The target is a bacterial PE-PGRS family protein, represented here by a sequence that may be a single domain of it. The site is a mostly helical patch with an adjoining loop, and the binder is a nanobody (VHH) of 119 residues. All structures and effects on binding are computed, not measured, and may be mistaken.

Target sequence: MITVNVKPGSKKGPLVQTHDDGTLTIYVPERAVDGKANEAVTKLLAAHLGVPKSRLELVSGATARVKRFRVTP

Starting nanobody sequence: EVQLVESGGGLVQPGGSLTLSCAASGFTFILSAMAWYRQAPGKKRELVAGIGTGNIANYMDSVKGRFTISRDNAKNSVYLQMNSLRAEDTAVYYCAAYDPFHDDDVAYWGQGTLVTVSS

Predicted starting complex, target first:
Amino acid sequence: MITVNVKPGSKKGPLVQTHDDGTLTIYVPERAVDGKANEAVTKLLAAHLGVPKSRLELVSGATARVKRFRVTP
Amino acid sequence: EVQLVESGGGLVQPGGSLTLSCAASGFTFILSAMAWYRQAPGKKRELVAGIGTGNIANYMDSVKGRFTISRDNAKNSVYLQMNSLRAEDTAVYYCAAYDPFHDDDVAYWGQGTLVTVSS
Repeated sequence: MITVNVKPGSKKGPLVQTHDDGTLTIYVPERAVDGKANEAVTKLLAAHLGVPKSRLELVSGATARVKRFRVTP
Repeated sequence: EVQLVESGGGLVQPGGSLTLSCAASGFTFILSAMAWYRQAPGKKRELVAGIGTGNIANYMDSVKGRFTISRDNAKNSVYLQMNSLRAEDTAVYYCAAYDPFHDDDVAYWGQGTLVTVSS
């Protein structure tokens, strides 16, 4: 399980920050209201982890800023 | 033009070692996750190892402990150290680049380098 704090509509983005507790903050320029923030977050997380996007599954937080992902085989 | 050029393949005995290299050009390497895939005759291409932009590596289960992926951002290169090679590792190995702005998983593929593990 990977916990991500999402900052949508951010001029800092695209940016991935790691924290000492193993969680991440991901900044994306996409706004949450456009419905594209989840896709942008998935792409950045995949690049950060070095896995293909299709192996990332959003398991909770689809409408929340705190999201949890699982890497599937 | 994007290029991924693999090298280092060859014939090796079981238990042997090989180092594969991939030289990349034509895209922003430090912003891309990189990976090695392989395809054995009659089988689907499968992900062997990936390495993220922060040097986080991941591996398929059957190669964990035997293979090591690494990257050198100064040389725009990615490597696969393959140790304790087995016959089932025989395949064409492909360098792959992920691009977060590309719709598909893999944005760019190399031409492949053949690894043959045989007595």

Residues are numbered sequentially along each chain, not by an antibody scheme. On the target, the site runs from a helix carrying E39, K43, L44 and A46 to L49, through the loop G50, V51 and P52, into the helical residues K53, S54 and R55. Target P14 lies on a separate loop. The starting nanobody meets target A47 to G50 with CDR2, and target K43 and V51 to S54 with CDR3. Each round makes one replacement in the parent sequence, meaning the best-ranked binder so far, and is judged against it.

Round 1 makes the replacement Y98I in CDR3, where the tyrosine rests against target V51 and P52. The variant is favored by the calculation and becomes the parent sequence. I98 keeps both contacts, while binder P100 gains contact with target L44 and A47, and binder F101 with target P14. Hydrogen bonds from binder H102 and D105 to target K53 are lost. The smaller aliphatic side chain may let CDR3 settle so that added nonpolar packing outweighs those bonds.

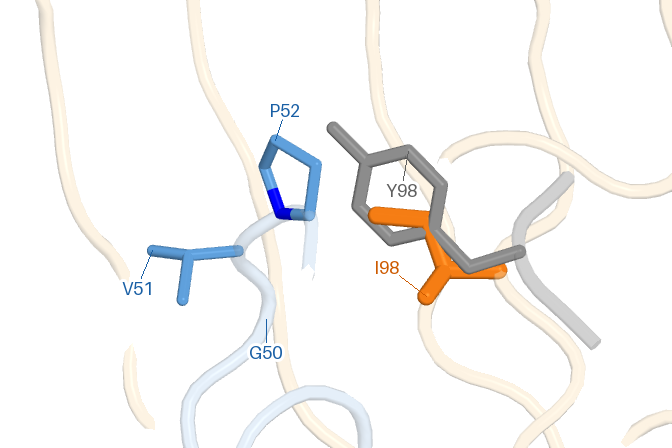
Y98I beside target G50, V51 and P52, with the old side chain in gray, the new one in orange and target residues in blue. The close-ups each come from a single predicted structure, whose polar contacts are dashed; the text follows the consensus of the predictions, so the two can differ.

In round 2, N55G removes a CDR2 side chain that has no persistent contact with the target. Predicted binding is essentially unchanged, and the parent sequence keeps N55. The glycine makes no lasting contact either, which suggests that the asparagine side chain contributes little to the interface.

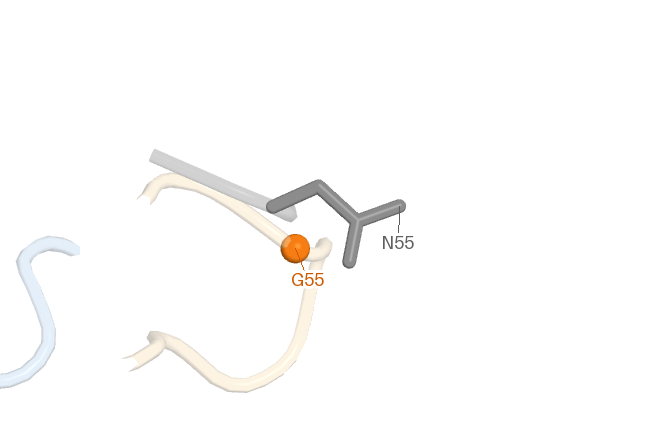
N55G, with no target residue near enough to be drawn.

Round 3 tests G50D in CDR2, at a glycine that only grazes the target's own G50. The calculation strongly disfavors the replacement, and it is dropped. No reliable bound arrangement emerges for the variant. Aspartate adds both bulk and charge where there was only a hydrogen atom, and either could be hard to accommodate against the target loop.

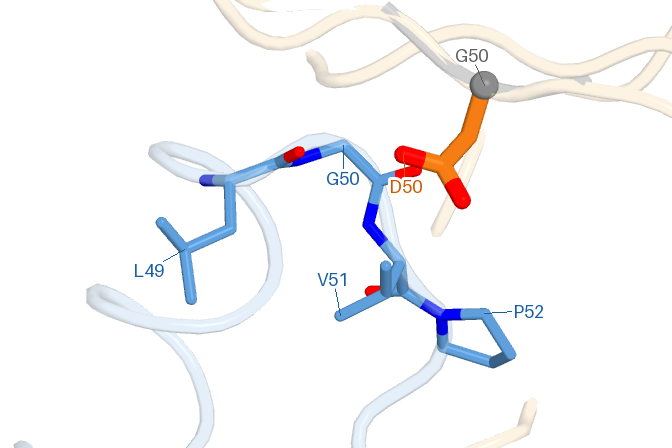
G50D superimposed on the parent's pose, with target L49, G50, V51 and P52.

The replacement in round 4 is A33L in CDR1, where the alanine lies against target A47 and G50. By the score the variant is far inferior, so A33 stays. The complex cannot be modelled with confidence. A methyl group already reaches the target here, and the longer, branched leucine probably holds the two surfaces apart.

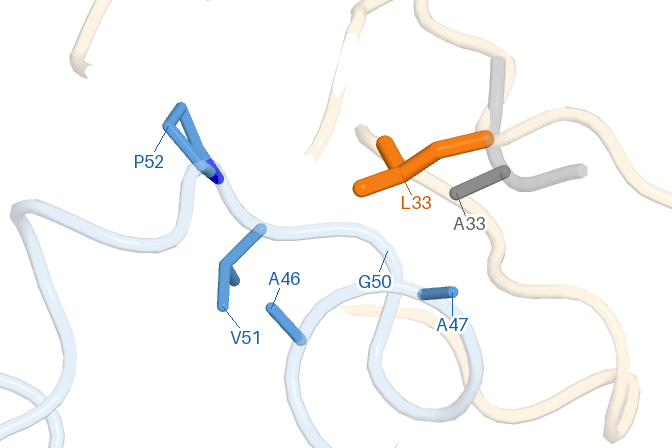
A33L with target A46, A47, G50, V51 and P52.

Round 5 introduces D105S in CDR3. The aspartate sits against target P52 and S54 and hydrogen-bonds to both the backbone and the side chain of S54. Predicted binding is much weaker with serine, and the parent sequence is retained. The variant's position on the target is uncertain. Serine can form hydrogen bonds, but it is shorter and uncharged, and likely cannot reproduce those of the carboxylate.

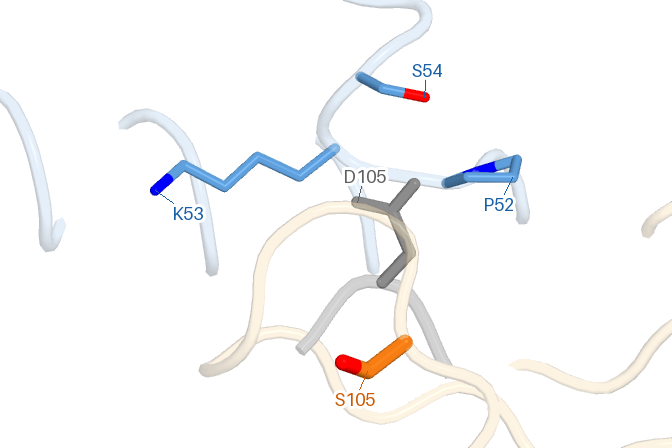
D105S with target P52, K53 and S54.

In round 6, F101I exchanges the CDR3 phenylalanine that contacts target P14 for an aliphatic residue. This change is heavily disfavored by the calculation and is not kept. There is no dependable model of the new contacts. Aromatic rings often stack well on proline, so a plausible cause is the loss of a flat face that isoleucine, although hydrophobic, cannot supply.

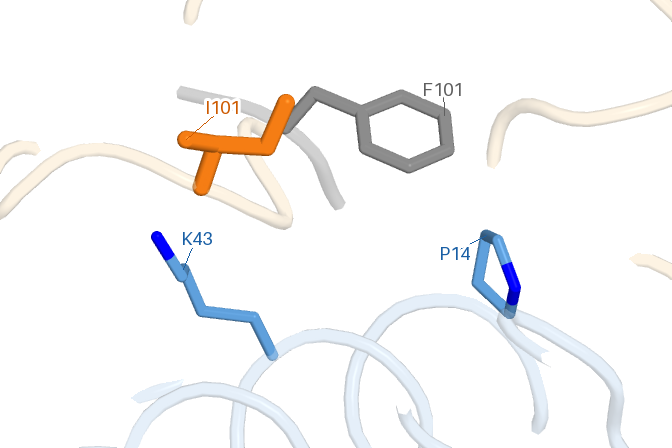
F101I overlaid on the parent's pose, with target P14 and K43.

Round 7 alters the next CDR3 residue with H102W, at a histidine that makes only glancing contact with target K43. The variant is far inferior by the score and is set aside. It has no well-defined placement on the target, and the histidine's slight contact does not explain so large an effect. The rigid, bulky indole might disturb the conformation of CDR3.

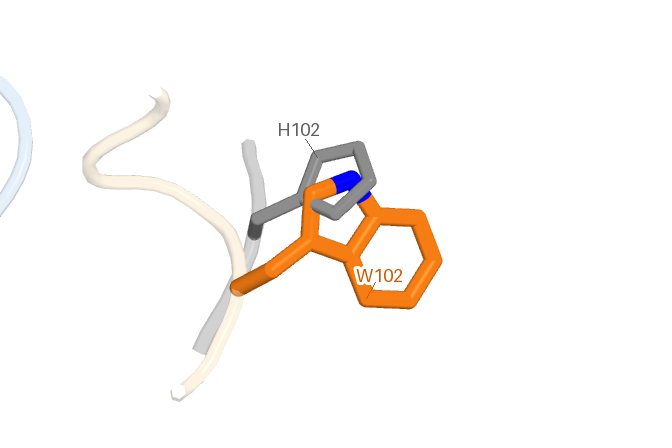
H102W, with no target residue within drawing range.

Round 8 makes D105V, replacing the aspartate that touches target P52 and hydrogen-bonds to S54. Predicted binding is much weaker, leaving the parent sequence as it is. No convincing complex is obtained. Valine offers nonpolar surface to the proline but has no side-chain hydrogen-bond acceptor, which suggests that packing alone is not enough here.

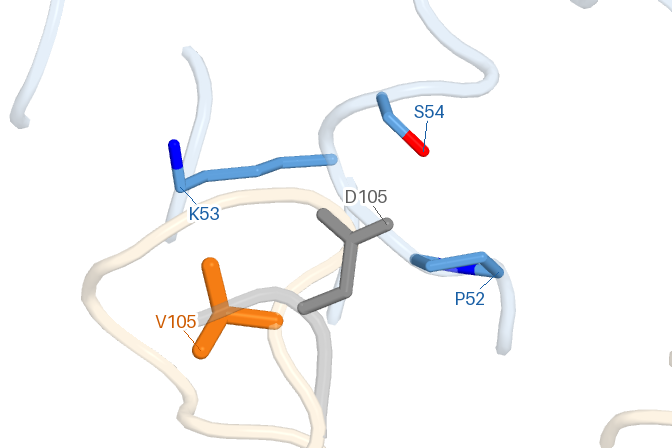
D105V placed on the parent's pose, with target P52, K53 and S54.

In round 9, D105N turns the carboxylate that bonds to target S54 into an amide of nearly the same shape. The calculation strongly disfavors it, and D105 remains. The binding geometry is unresolved, but the comparison is informative because size hardly changes. It points to the negative charge, or to having both oxygens available as acceptors, as the property that matters.

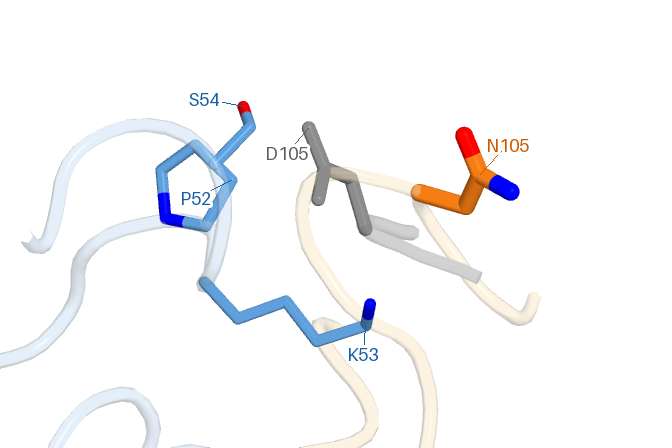
D105N superimposed on the parent's pose, with target P52, K53 and S54.

Round 10 reverses the charge beside target P52 and S54 with D105K. By the score, lysine is far inferior to aspartate, and it is not adopted. The variant cannot be placed reliably. Lysine's side chain cannot accept a hydrogen bond from the target backbone, and its positive charge may also be unwelcome near target K53 and R55.

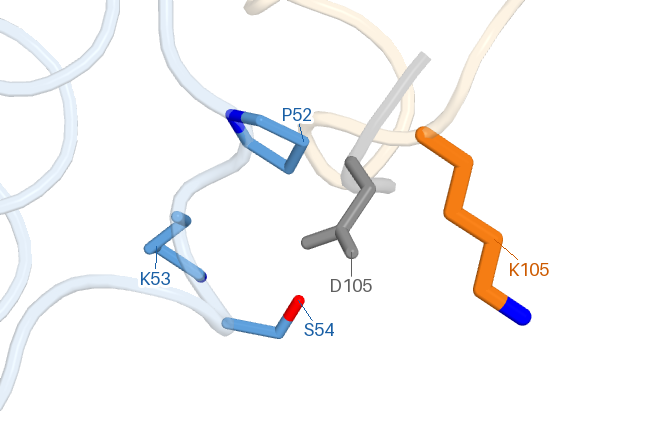
D105K with target P52, K53 and S54.

Round 11 tests D105P, putting a cyclic residue in place of the hydrogen-bonding partner of target S54. Predicted binding is again much weaker, and the parent sequence stands. No trustworthy bound structure results. Proline may distort the loop, but the simplest reading of all the replacements at this position is that each lacks the carboxylate.

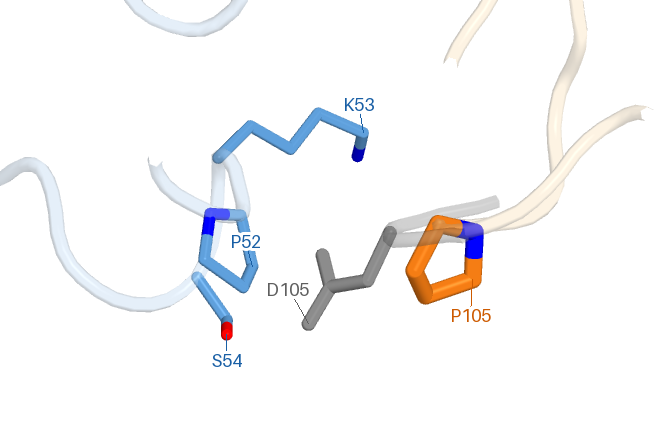
D105P with target P52, K53 and S54.

In round 12, G50N places a neutral amide at the CDR2 glycine that lightly touches target G50. The replacement is strongly disfavored by the calculation and is discarded. As with aspartate, the model gives no credible docking. Because charged and neutral side chains of similar size fare alike, a lack of room or a need for glycine's backbone freedom is a likelier cause than charge.

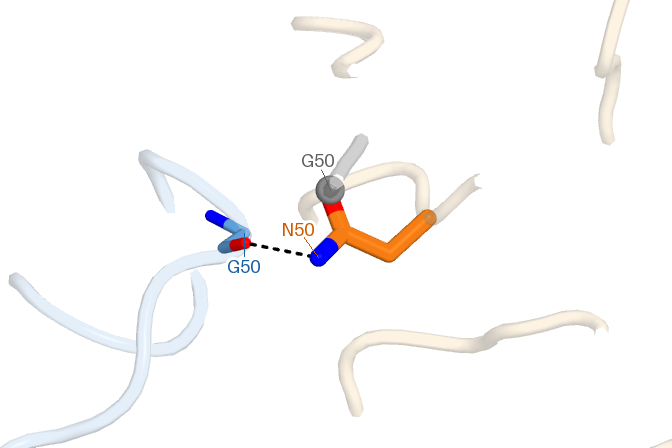
Binder G50N with target G50.

Round 13 applies F101V to the CDR3 ring that lies on target P14. The variant is inferior by the score, so F101 is kept. Valine loses the P14 contact and only brushes target K43, while binder framework residue L47 gains contact with target R55. The result agrees with F101I in suggesting that a β-branched aliphatic residue cannot stand in for the ring. The contacts do not explain why valine costs less than isoleucine.

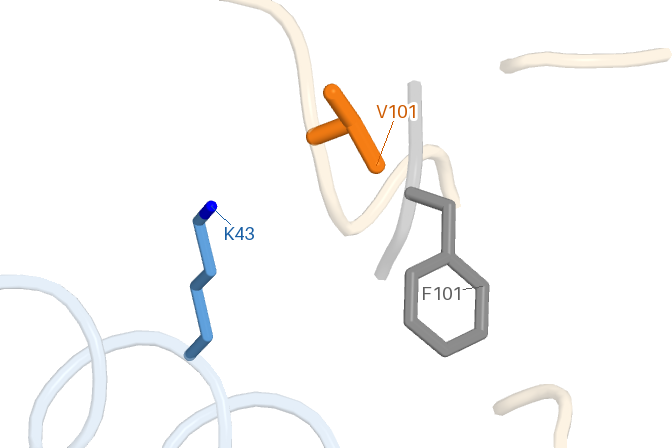
F101V with target K43, the parent binder being overlaid on the variant's pose.

The replacement in round 14 is H102R, at the CDR3 histidine in marginal contact with target K43. The calculation rates the two sequences about equally, and the parent sequence keeps H102. Arginine likewise just reaches K43, and binder P100 no longer rests on that lysine. Since a long, flexible, polar residue is tolerated, the earlier result with tryptophan may reflect its rigid shape or hydrophobicity more than a specific need for histidine.

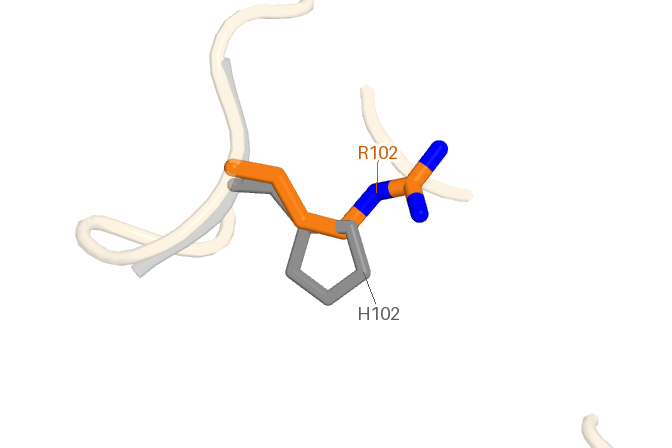
H102R, with no target residue close enough to show.

Round 15 makes A57T in CDR2, at an alanine with no consistent target contact. Predicted binding is stronger, and this variant, carrying Y98I and A57T, becomes the parent sequence. Threonine has no consistent contact either, so the contacts do not account for the gain. It could act indirectly by steadying its neighbors, binder I56 and N58, which do meet the target.

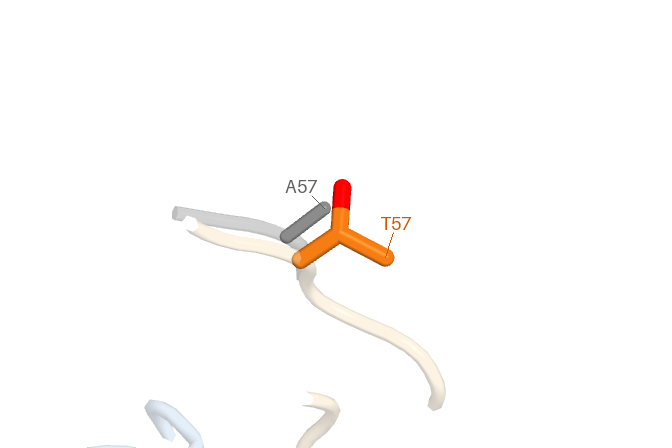
A57T, with no target residue near enough to appear.

In round 16, G52P replaces a CDR2 glycine that skims target A47, H48, L49 and G50. The variant is far inferior by the score and is not carried forward. Its bound orientation is undetermined. Proline adds a ring and restricts the backbone at a point of close approach, which could disrupt the adjacent backbone hydrogen bond between binder T53 and target A47.

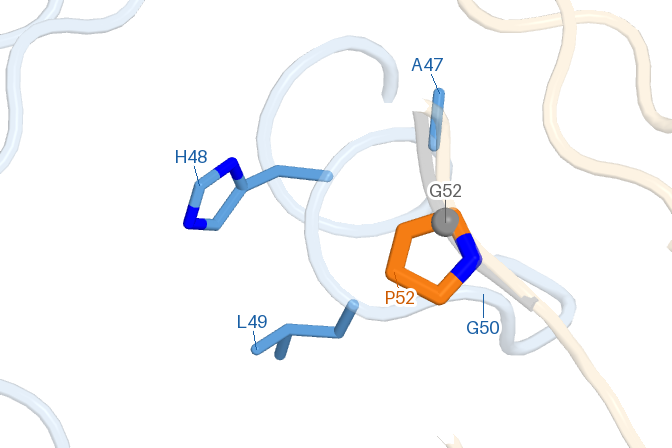
G52P laid over the parent's pose, with target A47, H48, L49 and G50.

Round 17 tests A33G, removing the CDR1 methyl group that contacts target A47. The calculation favors the replacement, and it joins the parent sequence. Glycine itself scarcely meets A47, but binder I98 now also lies against target A46 and G50. Taken with A33L, this suggests that less bulk at position 33 lets the end of the target helix come closer to CDR3.

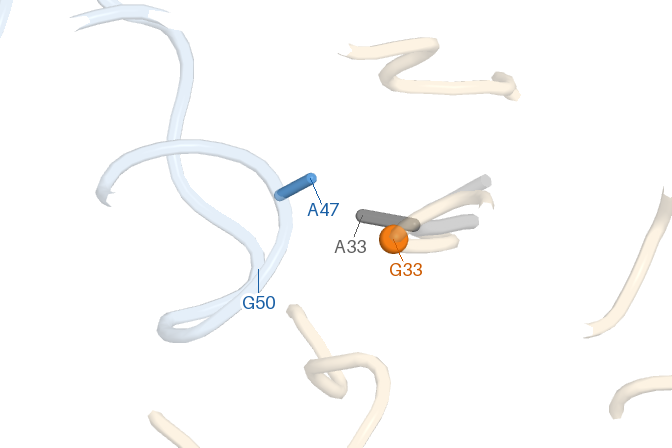
A33G with target A47 and G50.

The best-ranked design of the series combines A33G, A57T and Y98I. Its predicted binding is much stronger than that of the starting nanobody, and its interface is modelled with moderate confidence.

Final nanobody sequence: EVQLVESGGGLVQPGGSLTLSCAASGFTFILSGMAWYRQAPGKKRELVAGIGTGNITNYMDSVKGRFTISRDNAKNSVYLQMNSLRAEDTAVYYCAAIDPFHDDDVAYWGQGTLVTVSS

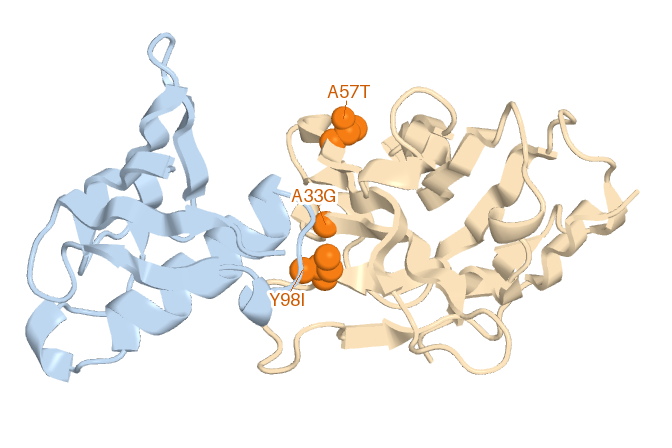
The whole final complex, with the target in pale blue, the binder in pale orange and the side chains that differ from the start as orange spheres.

Against this target, the predictions favor a binder with a compact nonpolar center flanked by hydrogen bonds. In CDR3, isoleucine at 98 covers target A46, G50, V51 and P52, phenylalanine at 101 reaches target P14, and aspartate at 105 bonds to target S54. Other contacts appear in the final model but are not tested by replacement. Binder P100 lies on target K43, L44 and A47, binder I56 on target H48, and binder L47 on target R55. Binder T53 and N58 hydrogen-bond to the target backbone at A47, L49 and G50. Binder D103 forms a salt bridge with target K43 and a backbone hydrogen bond to K53, although it sits near the like-charged target E39.

Where the binder approaches the end of the target helix and the following loop, the predictions favor glycine at binder positions 33, 50 and 52. They also prefer threonine to alanine at 57, and are indifferent to glycine at 55 or arginine at 102. They argue against added bulk at 33, 50 or 52, tryptophan at 102, a branched aliphatic residue in place of the ring at 101, and loss of the carboxylate at 105.